A helical minibinder on a bacterial DinB-family protein, explored one round at a time

The target is a DinB family protein from Bacteria, and the sequence below may be only one domain of it. The site is mostly helical. Greasy side chains such as L68, L71, L97, V101 and L108 lie among charged ones, including R64, K94, E98, R105 and R119.

Target sequence: DKWSIHQILIHVTDSEILSTHRLRKVLAEEEPLLLSFNQEAWVDHLGYERLDREQHMLLFQMLRASMLPLLENLTSAQLDRVGQYPDGARFTFKELLEYRVQHVRDHLAQIARVKQAFREDKV

The binder is a 64-residue minibinder that meets this site with two helices. Helix 1 carries a long row of contacts, from G6 to D32, and helix 2 adds more, from D41 to Y58. Each round makes one or more replacements in the best design so far and keeps them only if the result is predicted to improve. Nothing described here has been made or tested in a laboratory: the structures are models, and every statement about binding is a prediction.

Starting binder: RRRRAGDDELKRLVDFFRRLQKAVSELWDILDLDFDGDDDDTRFDAAIDDIFGISEEYLREPHQ

Here is the predicted structure of the unmutated complex.
């Protein structure tokens, strides 16, 4: 793993910004065009090491909390609504939401690996 | 109130999202504190295991 825990936390928050936008578009618009992003470019060019970790962790929680009322009122038909990326790939709301969860899980595993490496160096 | 198979899938997904959000919030609280000693590491490991357990339960099909 090449990213610090700080960088991972900032990235997870930035990814949540994009995911919240995509999920809301799919609920609100008919087959909307979804935004992609180059995560390495964001890490490299947004100065992640200078960004406030606590602020971004709070933003992540607020973005997640903002989705709960929408999910509580979701219908089964809305799970099948689709959005499309510029390359033509199409995903349902359900797939986008599941991917969002898996993405956070993968980065938490990454954090755990970084923390374990520090523990091993603390002999 | 009448439910269909799709409604059960929806409920399962929403419950998963809610449970995961709560578990992540607990992990965030741990990461916000300075870690000293074994108690902080133990809490971190437990929180990670909880998140992975919730995720594994969801990703595994209930009828499999």
């Amino acid at each position: 793993d090449k990213w610090s825990i700080h960088q991972i936390l900032i990235h997870v928050t930035d990814s949540e910004i994009l995911s919240t936008h995509r999920l809301r578009k799919v609920l609100a618009e008919e087959e909307p065009l979804l935004l992609s992003f180059n995560q390495e470019a964001w890490v490299d060019h947004l100065g992640y090491e200078r960004l406030d970790r606590e602020q971004h962790m709070l933003l992540f929680q607020m973005l997640r909390a903002s989705m709960l009322p929408l999910l509580e009122n979701l219908t089964s038909a809305q799970l099948d609504r689709v959005g499309q990326y510029p390359d033509g790939a199409r995903f349902t709301f359900k797939e986008l939401l599941e991917y969002r969860v898996q993405h956070v899980r993968d980065h938490l595993a990454q954090i755990a690996r970084v923390k374990q490496a520090f523990r091993e160096d603390k002999v | 109130r009448r439910r269909r198979a799709g409604d059960d899938e929806l409920k399962r997904l929403v419950d998963f999202f809610r449970r995961l959000q709560k578990a992540v919030s607990e992990l965030w609280d741990i990461l916000d504190l300075d870690f000293d000693g074994d108690d902080d590491d133990t809490r971190f490991d437990a929180a990670i295991d909880d998140i992975f357990g919730i995720s594994e339960e969801y990703l595994r099909e209930p009828h499999q």

Round 1 replaces one residue in the middle of helix 1, L20->N. The leucine packs on target V101, with target R64 nearby. What happens when this greasy side chain becomes a polar one?

Result: the new design is expected to be a much stronger binder, and N20 is carried forward. N20 still packs on V101 and adds a hydrogen bond to R64. The likely gain is a polar partner for R64 at little cost in packing. Two helix 2 contacts with target R105, from S55 and E56, disappear from the model, so the gain does not seem to depend on them.

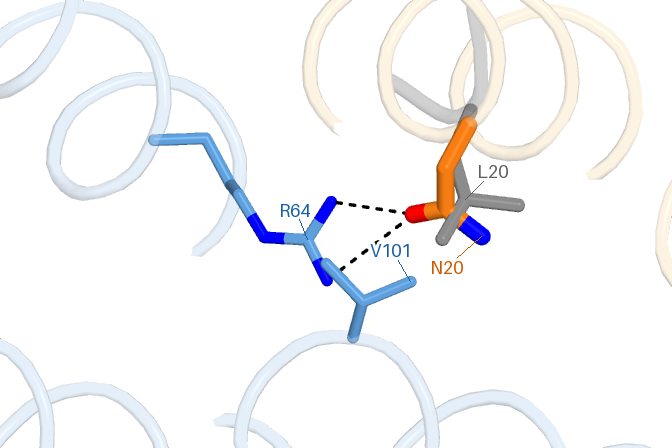
Binder L20->N beside target R64 and V101, with the old side chain in gray, the new one in orange and the target's residues in blue. In every panel, a dashed line is a polar contact in that particular model; the text follows the consensus of the predictions, so the two can differ.

Round 2 makes three replacements: D7->S, F17->L and F35->Y. D7, near the start of helix 1, hydrogen-bonds to target S76. F17 packs on R64, L68, L71 and L97 of the target, and F35, in the loop between the helices, on I5, H6, L9 and R53. Can all three change at once?

Result: this version is expected to be a much weaker binder, and the best design so far stays as it was. The model offers no reliable placement for the variant, so its new contacts can't be read. One plausible factor is that leucine, smaller than phenylalanine and not aromatic, fills the space at 17 less well, but the three changes can't be separated.

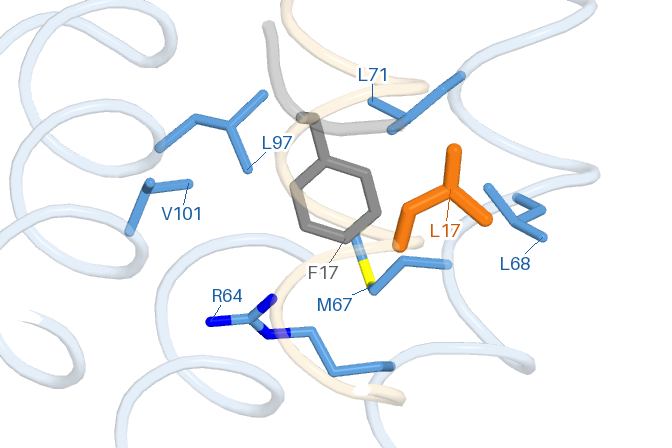
Binder F17->L, laid onto the earlier design's pose, near target R64, M67, L68, L71, L97 and V101.

Round 3 combines F16->Q and L27->Y in helix 1 with F52->M in helix 2. In the best design so far, F16 packs on target V101, L27 on L108, and F52 on R105 and A109. How much does the interface depend on these three side chains?

Result: the trio is predicted to bind far more weakly, and it is dropped. Again the model does not settle on a trustworthy pose. Putting polar glutamine where F16 meets greasy V101 is a reasonable suspect, though the round doesn't isolate it.

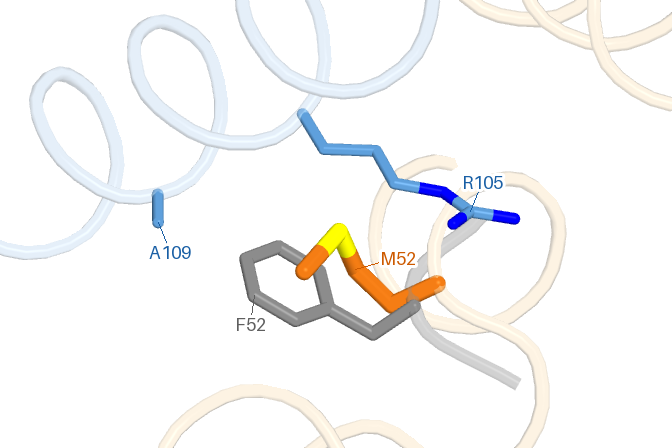
Binder F52->M near target R105 and A109.

Round 4 returns to helix 1 with F17->Y and Q21->M. F17 sits against R64, L68, L71 and L97 of the target, and Q21 packs on R64 and L68. Does it matter if one side chain gains a hydroxyl and the other becomes greasier?

Result: the pair is expected to bind about as well as before, so neither replacement is kept. Y17 holds all four packing contacts, and its backbone now hydrogen-bonds to R64. M21 still packs on R64 and L68. Keeping the same neighbors probably explains the even outcome.

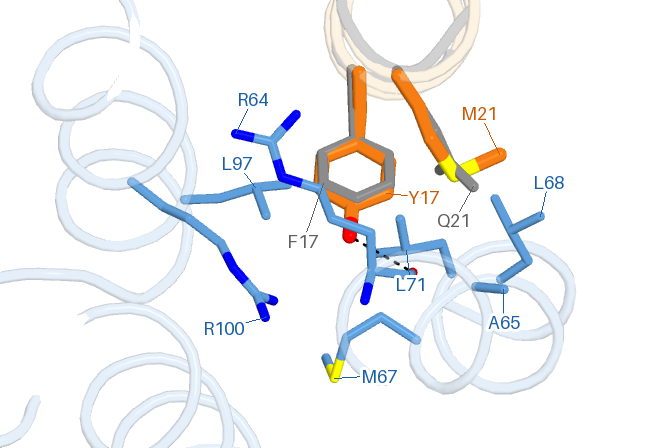
Binder F17->Y and Q21->M near target R64, A65, M67, L68, L71, L97 and R100.

Round 5 changes one residue on each helix, L13->Y and F44->N. L13 packs on target K94 and L97, while F44 packs on I111, A112 and K115. Can these two spots take a bulkier ring and a small polar group?

Result: the computed outcome is a much weaker binder, and the best design so far is unchanged. No dependable pose comes back. Asparagine is a poor stand-in for a large aromatic against I111 and A112, which may be part of the trouble, but L13->Y could be as much to blame.

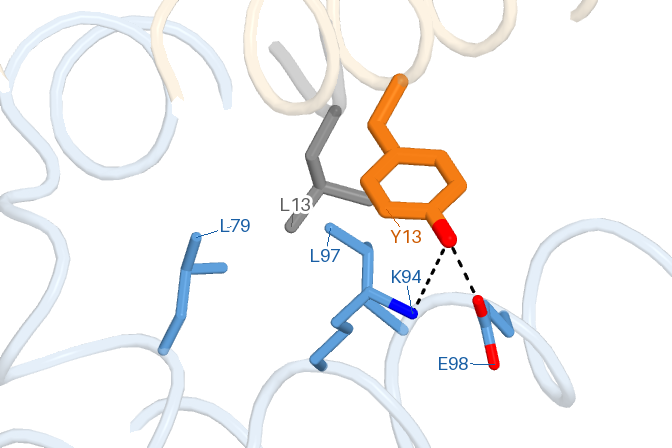
Binder L13->Y near target L79, K94, L97 and E98.

Round 6 tries F17->Y again, this time with S55->D on helix 2. F17 has the same four packing partners as before, and S55 hydrogen-bonds to target Q102. Does tyrosine at 17 fare the same in this company?

Result: this pair is expected to be a much weaker binder and is not kept. The variant has no pose firm enough to interpret. Since Y17 came through Round 4 without apparent harm, suspicion leans toward D55, but the contacts don't show why, and the pair was never split.

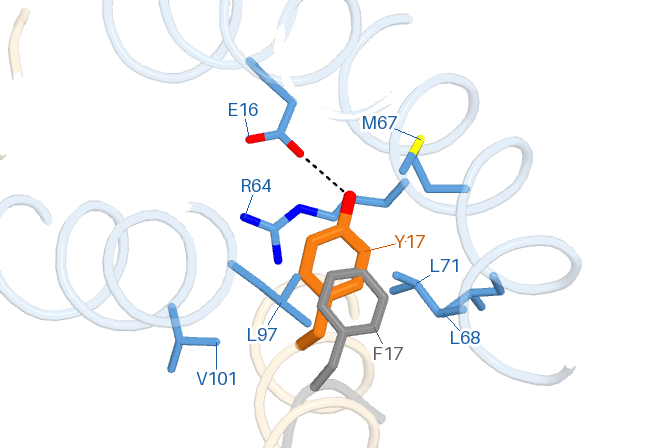
Binder F17->Y near target E16, R64, M67, L68, L71, L97 and V101.

Round 7 makes three replacements: F35->Q in the loop, and D41->E and F52->Q on helix 2. F35 packs on I5, H6, L9 and R53 of the target, D41 forms salt bridges with K115 and R119, and F52 packs on R105 and A109. What is lost if two aromatics become polar and an acid grows longer?

Result: almost nothing, by the prediction, which puts the variant level with the best design so far; the replacements are not adopted. Q35 makes only a slight contact with E54, E41 keeps R119 but not K115, and Q52 keeps R105 but not A109. These positions seem to lie where the interface has slack.

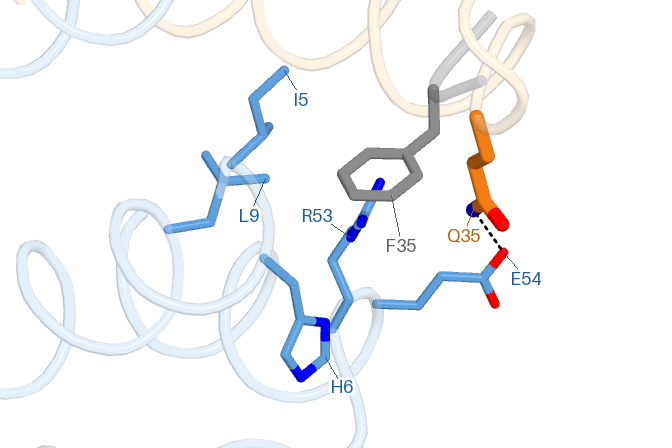
Binder F35->Q near target I5, H6, L9, R53 and E54.

Round 8 revisits the asparagine from Round 1 with N20->E, alongside V24->T one turn further along helix 1. N20 hydrogen-bonds to target R64 and packs on V101; V24 packs on F60. Would a full negative charge serve better next to an arginine?

Result: the variant is expected to be a weaker binder, and N20 and V24 stay. E20 does form salt bridges with R64 and R100, but it no longer packs on V101, and T24 still touches F60. Contacts from D7 to S76 and from L13 to K94 also vanish. Perhaps the added charge doesn't repay the lost packing, though V24->T may contribute.

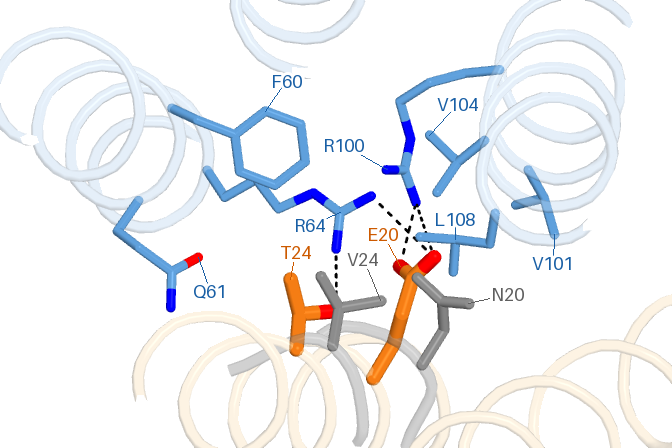
Binder N20->E and V24->T near target F60, Q61, R64, R100, V101, V104 and L108.

Round 9 replaces E9->D and F16->L on helix 1, and Y58->K near the end of helix 2. E9 has a salt bridge with target K94 and packs on K94 and L79, F16 packs on V101, and Y58 hydrogen-bonds to and packs on E98. Are these modest substitutions tolerated?

Result: the prediction is a much weaker binder, and all three are dropped. D9 keeps its salt bridge but loses L79, L16 still reaches V101, and K58 has no lasting contact with the target. The whole binder also shifts in the model. Losing Y58's hold on E98 may matter, but the shift makes any single cause hard to name.

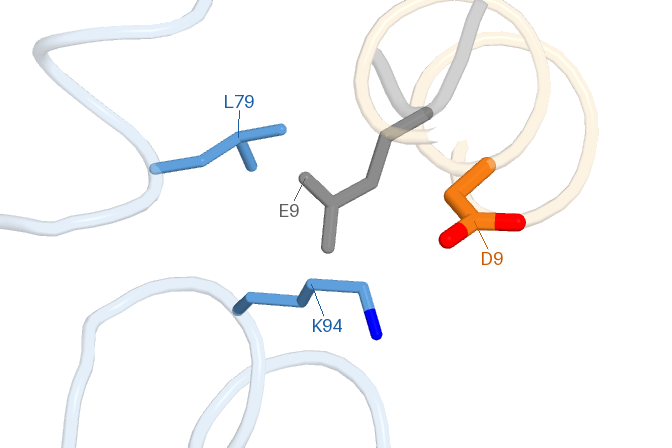
Binder E9->D near target L79 and K94.

Round 10 makes two replacements on helix 1, G6->K and S25->D. G6 touches the target only through a backbone hydrogen bond to S76, and S25 hydrogen-bonds to Q61. Is there anything for a longer, charged side chain to reach at the helix start?

Result: the pair is expected to be a stronger binder, and both replacements are carried forward. K6 keeps the backbone bond, packs on S76 and forms a salt bridge with target D80. D25 bonds to Q61 just as S25 did. The new pairing of opposite charges at D80 is the clearest visible gain, although the two edits were not tried separately.

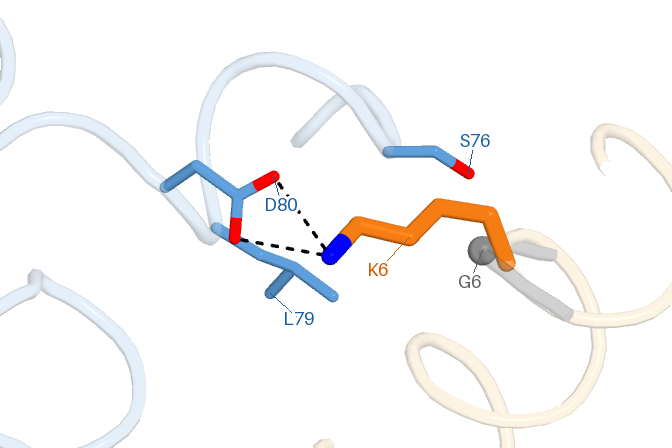
Binder G6->K near target S76, L79 and D80.

Round 11 places a lysine on each helix, F17->K and I48->K. F17 now packs on R64, L68, L71, L97 and V101 of the target, and I48 packs on L108. Can the greasy parts of the interface accept positive charge?

Result: the double lysine variant is predicted to bind far more weakly, and it is set aside. Its pose is too uncertain to read. Charged side chains suit neither the leucines around 17 nor L108, and K17 would also sit near positively charged R64. Which lysine does more damage is unknown.

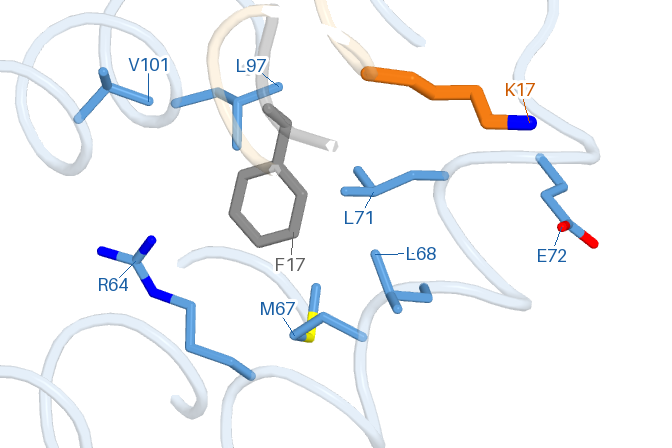
Binder F17->K near target R64, M67, L68, L71, E72, L97 and V101.

Round 12 swaps greasy for greasy: L10->F, L13->M and F35->M. L10 packs on L74, T75 and L79 of the target, L13 on K94 and L97, while F35 makes no steady contact in the current model. Is being hydrophobic enough?

Result: this trio is expected to be a much weaker binder, and the best design so far remains in place. No clear pose emerges. Shape may matter as well as greasiness around 10 and 13, but the contacts can't confirm it.

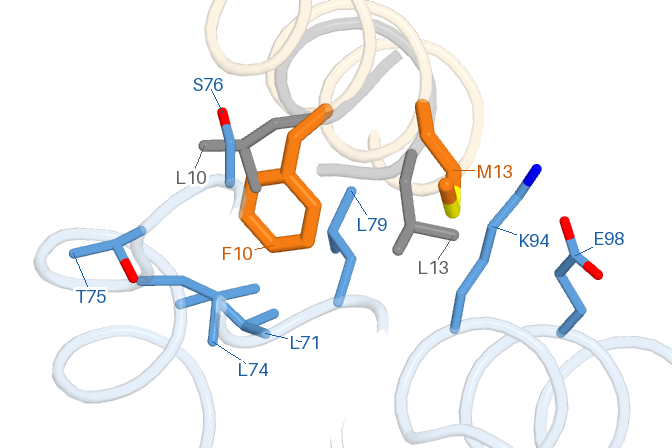
Binder L10->F and L13->M, laid onto the earlier design's pose, near target L71, L74, T75, S76, L79, K94 and E98.

Round 13 combines Q21->M and D32->F on helix 1 with S55->H on helix 2. Q21 hydrogen-bonds to and packs on target R64, D32 sits close to E54, which has the same charge, and S55 makes only light contact with Q102 and R105. What do three larger side chains do here?

Result: the trio is expected to be a stronger binder, and all three replacements are carried forward. F32 packs on E54, M57 and L58, M21 packs on R64 and L68, and H55 packs on V101, Q102 and R105. E56 regains a salt bridge with R105, while L31 loses its contact with L9. Removing the like charges at 32 and adding packing there is a sensible reason, but the credit is shared.

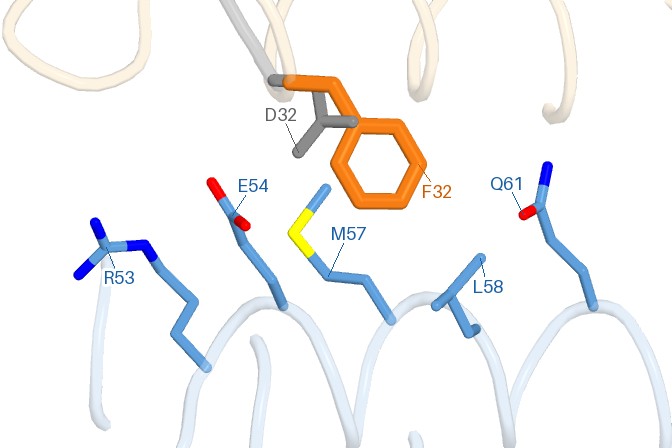
Binder D32->F near target R53, E54, M57, L58 and Q61.

Round 14 makes two small changes on helix 1, F16->Y and V24->A. F16 packs on target V101 and V24 on F60. Does one added hydroxyl, or a slightly smaller side chain, make a difference?

Result: together they are predicted to give a much weaker binder, and neither is kept. Y16 still packs on V101, but A24 loses F60 and only grazes R64. W28 also loses its hydrogen bond to the backbone of M57. Alanine is probably too small to fill the space at 24, though Y16 isn't cleared.

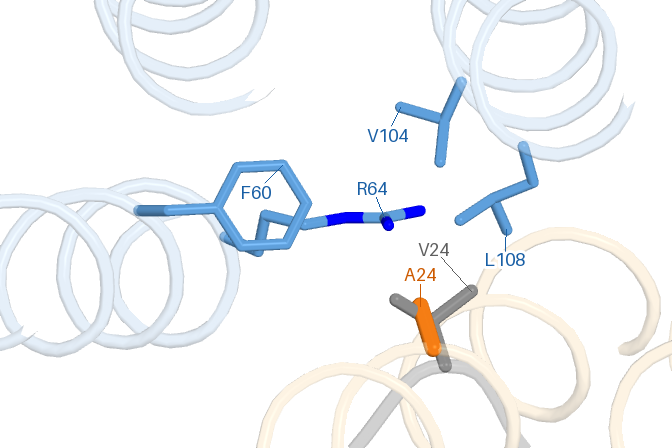
Binder V24->A near target F60, R64, V104 and L108.

Round 15 is a single replacement on helix 2, E56->A. The glutamate forms a salt bridge with target R105. How much is that charge pair worth?

Result: very little, it seems, since the variant is expected to bind about equally well; E56 stays. A56 makes no steady contact with the target. H55 still packs on R105, which may soften the loss.

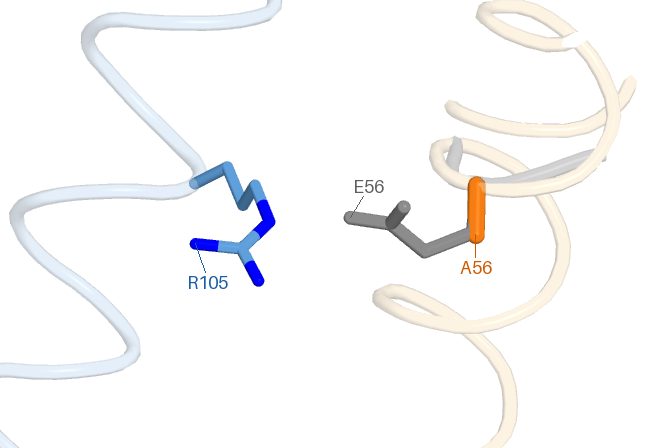
Binder E56->A near target R105.

Round 16 pairs F52->D on helix 2 with E61->A in the tail. F52 packs on R105 and A109 of the target, and E61 has no steady contact. Can a charge replace an aromatic at 52?

Result: the pair is predicted to be neither stronger nor weaker in any clear way, and the best design so far stands. D52 trades packing for a salt bridge with R105, a reasonable exchange of one interaction for another. A61 touches nothing, as before.

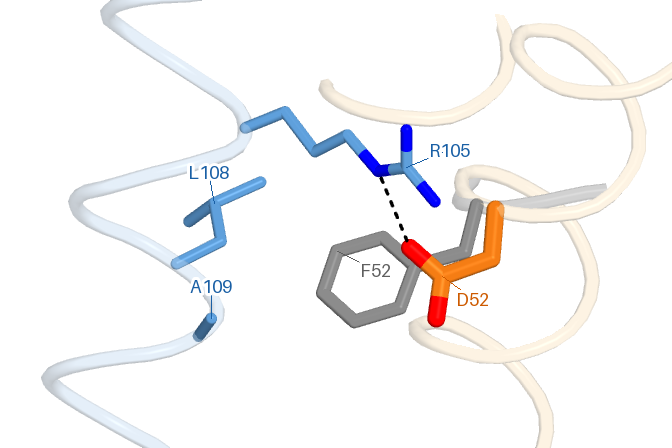
Binder F52->D near target R105, L108 and A109.

The best design overall is therefore the one from Round 13, carrying G6->K, L20->N, Q21->M, S25->D, D32->F and S55->H. It is expected to be a much stronger binder than the starting design.

Final binder: RRRRAKDDELKRLVDFFRRNMKAVDELWDILFLDFDGDDDDTRFDAAIDDIFGIHEEYLREPHQ

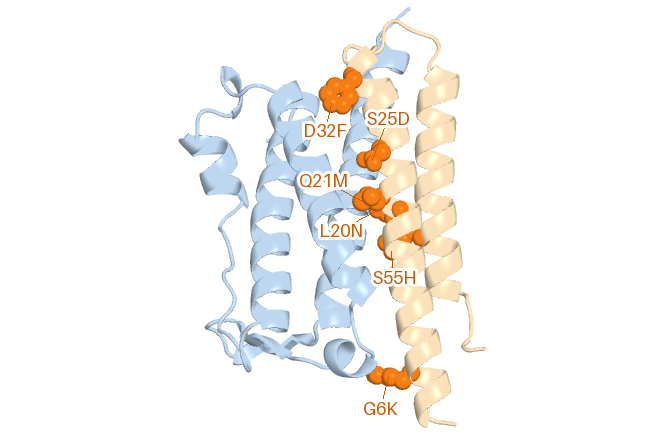
The whole final complex, with the target in pale blue, the binder in pale orange and the side chains that differ from the start as orange spheres.

What does this target want from a binder? The predictions favor a greasy face on helix 1. Position 17 should be aromatic: phenylalanine is the safe choice, tyrosine has a mixed record, and the variants with leucine or lysine there fare badly. Keeping F16, L10, L13 and V24 is also favored, since every variant that changes one of them is predicted to be weaker, though always alongside other edits. On helix 2, F44, I48 and Y58 deserve the same caution.

Polar groups pay where they have a partner and cost little packing. Asparagine at 20, between R64 and V101, is the clearest case because it was tested alone. Lysine at 6, facing D80, looks promising, as does a large aromatic rather than an acid at 32, beside E54, though both arrived with other changes. Methionine at 21 is at least tolerated.

There is more freedom at 35, 41, 52 and 56, where at least one substitution each leaves predicted binding about level. What to avoid, then, is lysine against the leucines, shrinking side chains that fill space, and assuming that a new salt bridge makes up for lost packing.